Target, the FAD assembly factor SdhE from Gammaproteobacteria: MSIRPEPSKLRWRCRRGTKELDTLTERYLDDHYAAASLAEQCAFAQLLELQDPELYKILTREHVPDDALVKSIVEKINQT

Starting nanobody (VHH): EVQLVESGGGLVQAGGSLRLSCVASGITSKLGMMAWYRQPPGNERDWVATIVYEFTTYADSVKGRFTVSRDNAKNTLYLQMNSLEPEDTATYYCWDYTRAIWGQGTLVTVSS

The site on SdhE combined a helical face, running from L38 to E49, with L50, Q51, the helical residues E54 and I58, and a stretch from H63 to V70 that included the acidic loop residues D66 and D67. Numbering is sequential along each chain, with no antibody scheme applied. All structures and binding effects here were inferred by computation, and none was observed experimentally.

In the starting model, the binder's M33 and Y97 lay against the helix around target A43 and Q46, while its W47 and T50 hydrogen-bonded to Q46. CDR2 covered the target's L50, I58, H63 and P65, and binder K30 formed a salt bridge with target D66. Each trial was compared with its parent, the best design up to that point.

## Trial 1: F55L/Y97T

F55L/Y97T was superior to the starting design by the score and became the parent. In CDR2, F55 had rested on target E54, K57, I58 and H63, whereas leucine only grazed that region. In CDR3, T97 kept the tyrosine's contact with target C42 and A43 and made a hydrogen bond to Q46, while binder W47 lost its hold on Q46. A small polar side chain may have fitted closely against the helix, but neither mutation was tested alone.

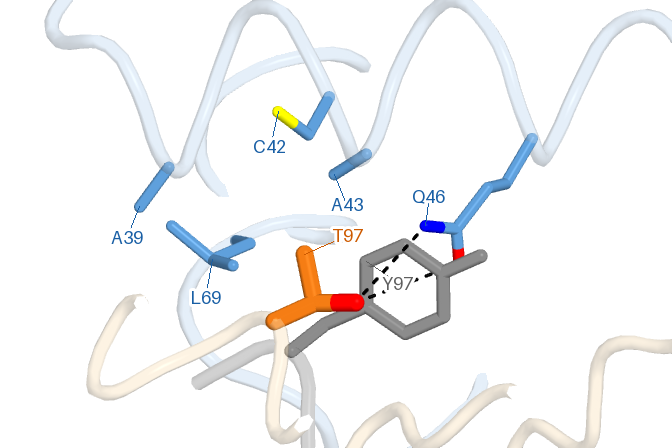
Y97T near target C42, A43 and Q46, with the old side chain gray, the new one orange and target residues blue. The close-ups each come from a single predicted structure, whose polar contacts are dashed; some don't hold up in repeat predictions, and the text doesn't count them.

## Trial 2: T57F

By the score, T57F was superior, and it was carried forward. This CDR2 threonine had hydrogen-bonded to the backbone of target E49 and touched L50. Phenylalanine gave up that bond and lay across target L50, E54 and I58, where covering the nonpolar side chains probably paid off. The pose shifted as well: binder Y37 gained a hydrogen bond to target E49 and binder W47 reached L50, although some bonds to the D66–D67 loop were lost.

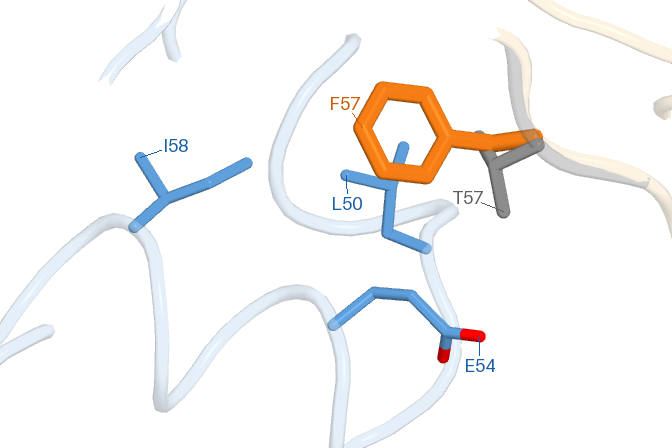
T57F beside target L50, E54 and I58, with the old binder laid onto the new pose.

## Trial 3: M33F/V52I

M33F/V52I proved superior by the score and became the next parent. In CDR1, F33 retained the methionine's contacts with target A43 and Q46 and exchanged L47 for V70. In CDR2, I52 met target P65 and D67 just as valine had. Slightly fuller hydrophobic side chains plausibly filled the space between helix and loop, outweighing the loss of binder T97's bond to Q46. Their separate contributions were unresolved.

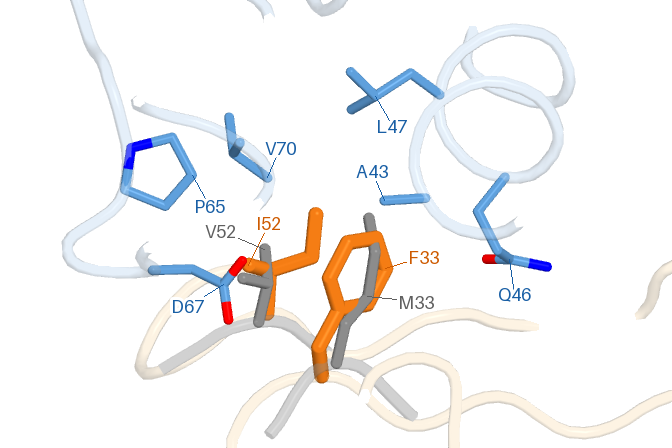
M33F/V52I among target A43, Q46, L47, P65, D67 and V70.

## Trial 4: F33Y/F57R

F33Y/F57R was far inferior to the parent by the score. No reliable pose emerged, so there were no new contacts to read. Both phenylalanines had covered largely nonpolar target surface, F33 at A43 and V70 and F57 at L50 and I58. Burying a hydroxyl at the first or a charge at the second could each have been costly.

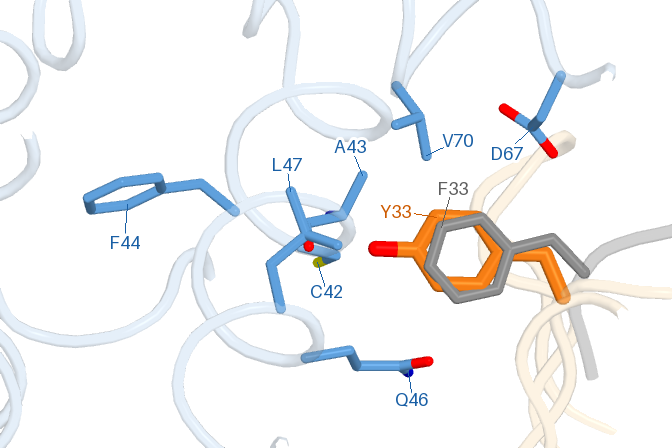
F33Y with target A43, Q46, L47, D67 and V70 nearby.

## Trial 5: F33K

F33K alone came out far inferior by the score. The ring's contacts with target A43, Q46 and V70 gave way to a complex that could not be modelled with confidence. Although target D67 was close, the likely reading was that this spot needed a nonpolar filler and could not offset the cost of stripping water from lysine.

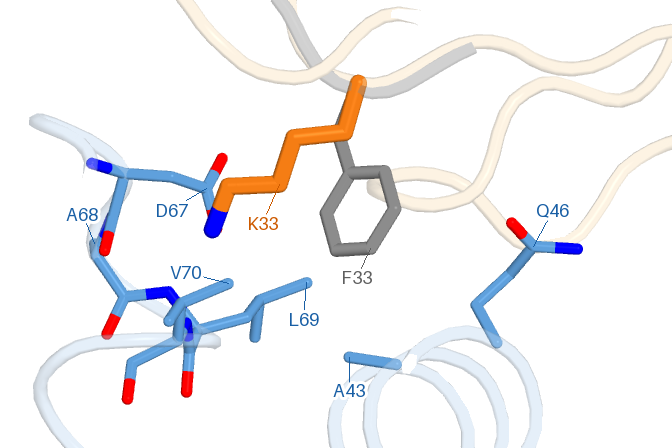
F33K near target A43, Q46, D67 and V70, with the variant laid onto the earlier design's pose.

## Trial 6: A35F/F57W

The score placed A35F/F57W far below the parent. Binder A35 had only brushed target Q46, and F57 already covered L50, E54 and I58. The variant had no dependable docking arrangement. Either larger side chain might have crowded the interface, so this pair did not settle whether position 57 could take tryptophan.

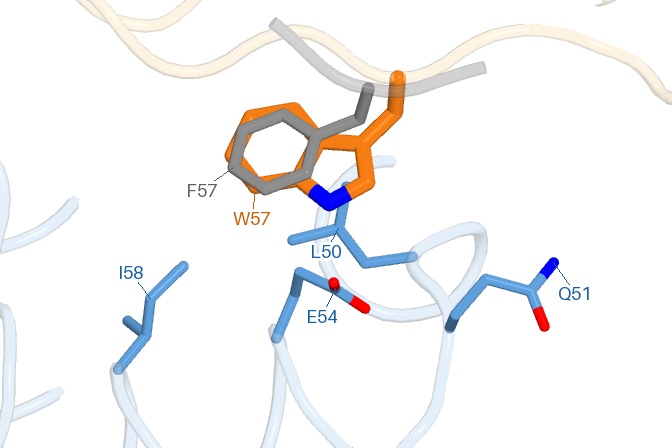
F57W beside target L50, Q51, E54 and I58.

## Trial 7: T50L/I52V

With T50L/I52V, the design was much inferior by the score. The CDR2 threonine had both pressed against target Q46 and hydrogen-bonded to it, while the leucine replacing it made only glancing contact. Binder Y37 also lost its bond to target E49. V52 kept the contacts with target P65 and D67, and earlier parents had carried valine there, so suspicion fell mainly on removing the hydroxyl at 50.

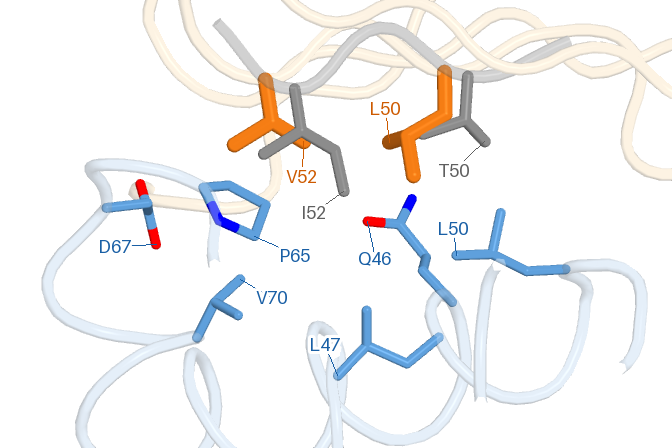
T50L/I52V near target Q46, L47, L50, P65 and D67.

## Trial 8: Y58D

Y58D was about level with the parent by the score and was not kept. This CDR2 position hydrogen-bonded to target Q51 through its backbone, which aspartate did as well as tyrosine. That probably explained why such a different side chain mattered so little.

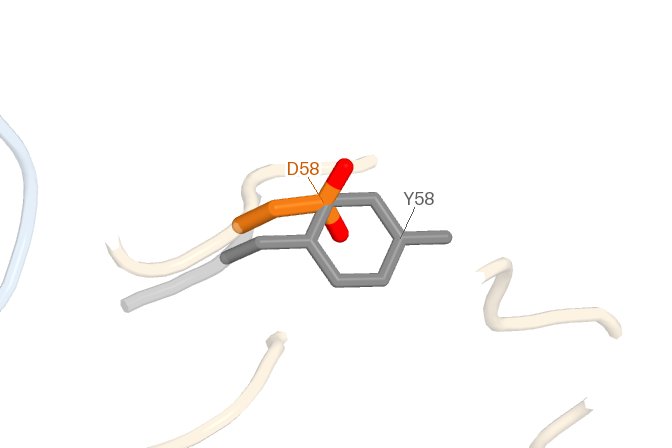
Y58D, with no target residue close enough to be drawn.

## Trial 9: F33Q/T50I

F33Q/T50I was inferior by a wide margin in the score. Q33 kept contact with target A43 but let go of Q46 and V70, and I50 touched Q46 without being able to hydrogen-bond to it. Binder T97 regained its bond to Q46, but the Y37 bond to target E49 and the W47 contact with target L50 disappeared. Binder D46 also ended up near the like-charged target E49. The pair seemed to put polar and nonpolar groups each where the other was needed.

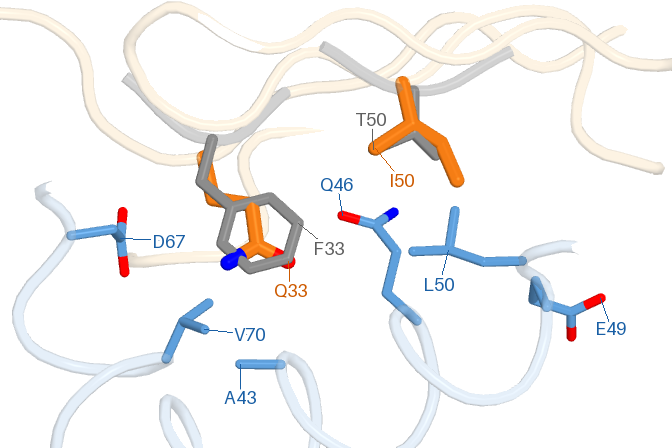
F33Q/T50I among target A43, Q46, E49, L50 and V70.

## Trial 10: A35W

On its own, A35W was far inferior by the score. Alanine's light touch on target Q46 was replaced by an uncertain pose. Together with the earlier A35F pair, this suggested that the position had little spare room, and that a sparse contact need not mean a cavity to fill.

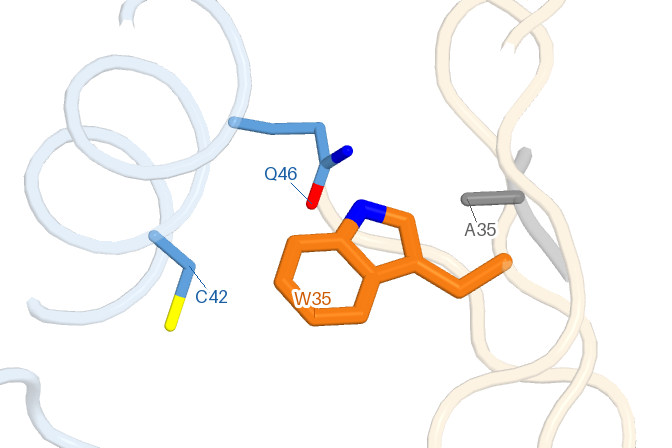
A35W next to target C42 and Q46.

## Trial 11: I52L/T98I

By the score, I52L/T98I was greatly inferior. The nanobody docked differently: residue 52 left target P65 and D67 for A39, C42 and A43, while CDR3 residue 98 left target L69 for L47 and L50. Altered branching at 52 or added hydrophobicity at 98 may have encouraged the move. The new contacts belonged to another arrangement and said little about fit in the parent's pose.

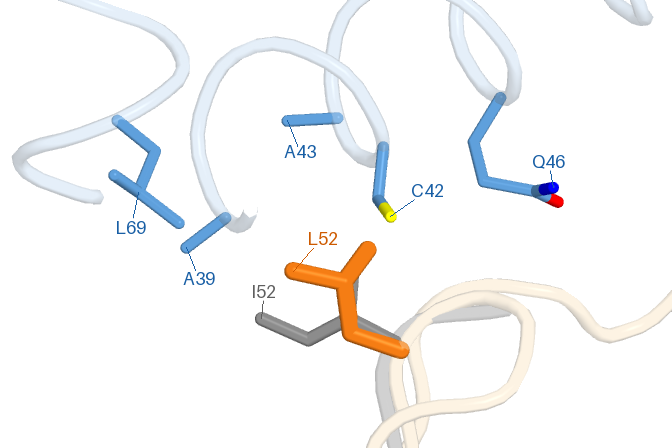
I52L near target A39, C42 and A43, with the old binder laid onto the new pose.

## Trial 12: I52M/Y58L

I52M/Y58L was inferior to the parent by the score. L58 preserved the backbone bond to target Q51. M52 kept target P65 but traded D67 for L47, and binder Y37 lost its bond to target E49. Given the tolerance already seen at 58, the flexible methionine was the likelier cause, perhaps seating the loop less well than a compact, β-branched residue.

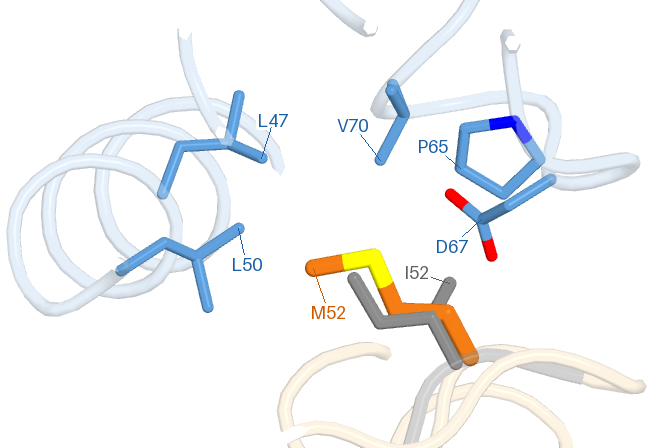
I52M among target L47, L50, P65, D67 and V70.

## Trial 13: Y58K/A59S

Y58K/A59S left the score essentially unchanged, and the parent stayed. K58 only skimmed target Q51, without the earlier backbone bond, and S59 touched Q51 as lightly as alanine had. This end of CDR2 appeared peripheral, with even that bond contributing little.

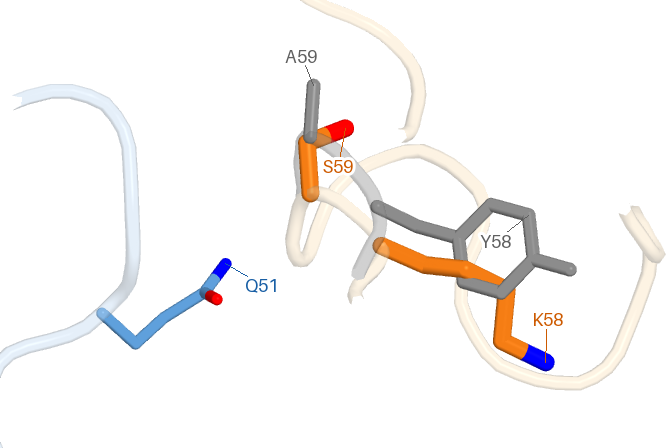
Y58K/A59S beside target Q51.

## Trial 14: T98F

T98F turned out inferior by the score. Threonine had sat against target L69. In a different pose, phenylalanine lay on target Q46, L47, L50 and V70, and its backbone bonded to H63. The ring appeared to claim the central hydrophobic surface already served by other binder residues, so a richer set of contacts for one residue came with a poorer complex overall.

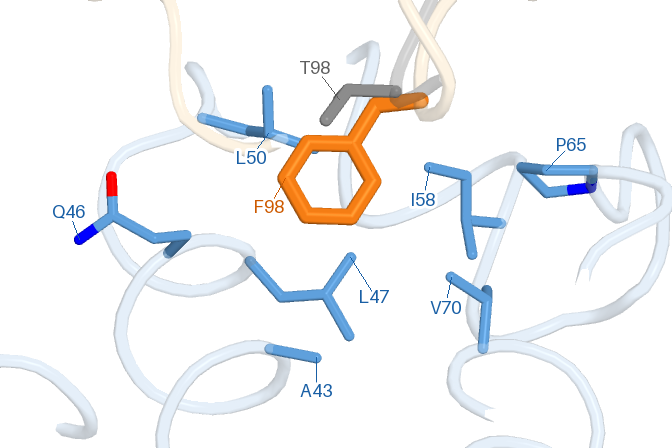
T98F near target Q46, L47, L50 and V70, with the old binder laid onto the new pose.

## Trial 15: Y53G/T97Y

Y53G/T97Y was markedly inferior by the score. In CDR2, glycine gave up the tyrosine's contact with target D66 and just brushed P65. Y97 kept target C42 but lost A43. The pose shifted, and framework Y37 and W47 lost their contacts with target E49 and L50. The restored tyrosine at 97 may no longer have fitted the remodelled interface, though this trial could not separate it from the loss at 53.

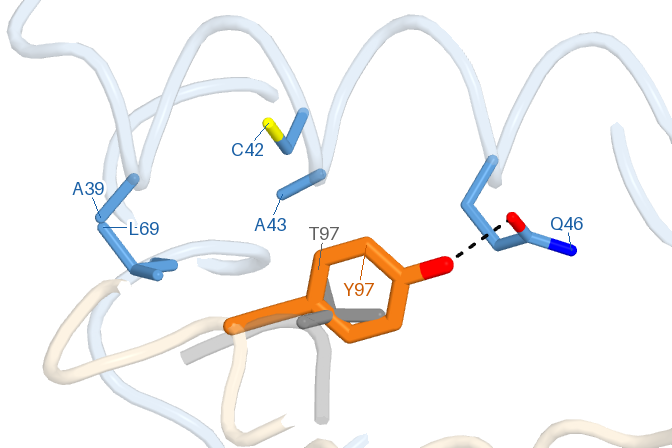
T97Y against target A39, C42, A43, Q46 and L69.

## Trial 16: T97E/T98F

The score rated T97E/T98F far inferior. As with T98F alone, the binder took a different pose, with the ring on the target surface around L47, L50 and V70. E97 left target C42 and A43 and bonded to the backbone of D67, close to that residue's own negative charge. Since this pair fell further than T98F alone, the glutamate seemed to add a penalty, plausibly through repulsion.

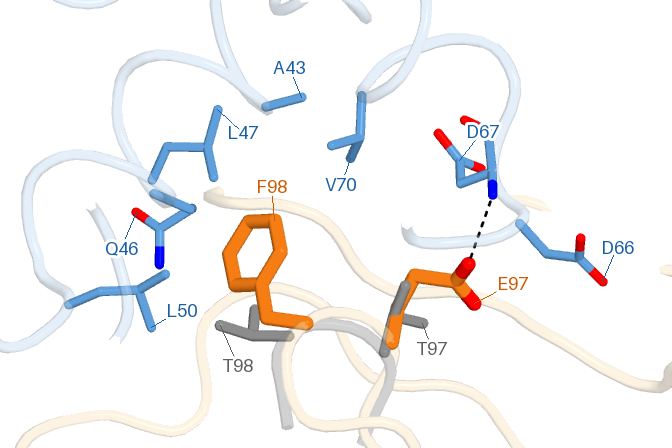
T97E/T98F near target L47, L50, D66 and D67, with the old binder laid onto the new pose.

## Trial 17: K30G/T97Y

K30G/T97Y also was far inferior by the score. No trustworthy pose was found. In the parent, CDR1 residue K30 no longer had a steady target contact, whereas T97 sat on target C42 and A43. A second large drop involving T97Y pointed toward bulk at 97, although glycine could also have loosened CDR1.

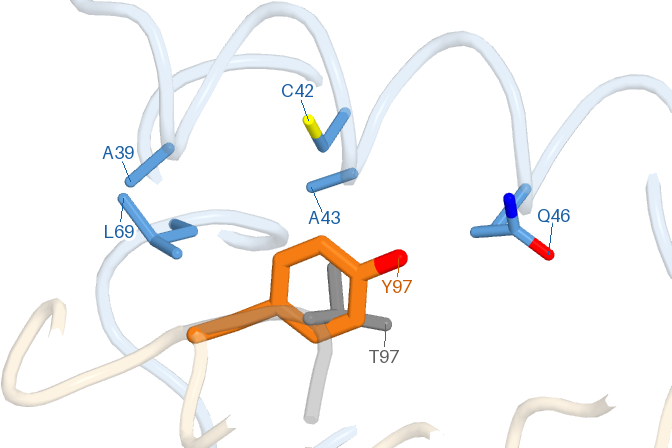
T97Y with target A39, C42, A43, Q46 and L69 around it.

## Trial 18: G32N/Y53G

G32N/Y53G was superior by the score and was kept. In CDR1, G32 had made no consistent contact, but asparagine hydrogen-bonded to the backbone of target D66 and to D67. G53 retained only a trace of the tyrosine's contact with D66. A neutral hydrogen-bond donor suited this acidic loop, and removing the ring may have given it room, though N32 was never tested alone. The result also made T97Y the more probable culprit in trial 15.

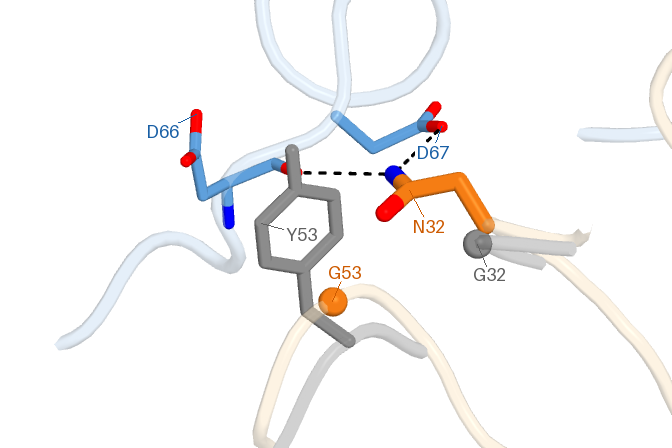
G32N/Y53G beside target D66 and D67.

## The resulting design

The best design overall came from trial 18 and carried G32N/M33F/V52I/Y53G/F55L/T57F/Y97T. It was far superior to the start by the score, with a confidently predicted interface.

Final sequence: EVQLVESGGGLVQAGGSLRLSCVASGITSKLNFMAWYRQPPGNERDWVATIIGELTFYADSVKGRFTVSRDNAKNTLYLQMNSLEPEDTATYYCWDTTRAIWGQGTLVTVSS

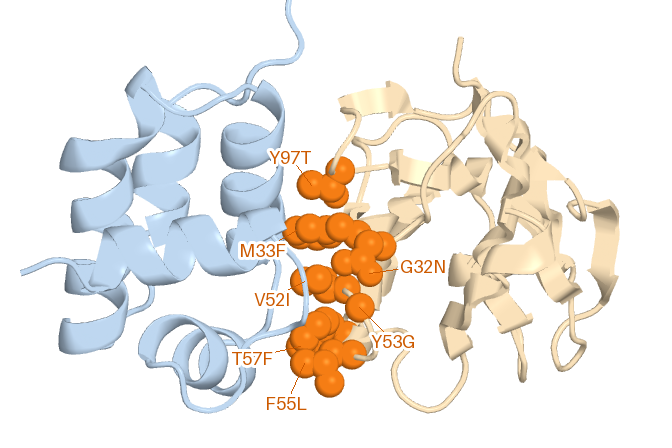
The whole final complex, with the target pale blue, the binder pale orange and side chains that differ from the start as orange spheres.

## What SdhE wants from a binder

The predictions favored a hydrophobic core with well-placed neutral polar groups. Phenylalanine at binder 33 covered target A43 and V70, and another at 57 covered L50 and I58. A β-branched isoleucine at 52 sat against target P65 and V70, flanked by binder L55 on H63 and P65, while framework W47 lay on target E49 and L50.

On the polar side, the models favored a small hydroxyl-bearing residue at binder 50 for target Q46, and asparagine at 32, paired with glycine at 53, for the D66–D67 loop. Binder Y37 bonded to target Q46 and E49, and every variant of the later parents seen to lose the E49 bond was inferior. In CDR3, small threonines at 97 and 98 suited target C42, A43 and L69. Binder positions 58 and 59 looked tolerant.

The predictions argued against polar or charged residues at binder 33, aromatic bulk at 35 or 97, aliphatic replacements at 50, leucine or methionine at 52, and acidic groups near target E49 or D67. Much of that evidence came from paired mutations and was therefore suggestive. Larger hydrophobic residues at 98 were also disfavored, as every variant carrying one moved into a different, poorer pose.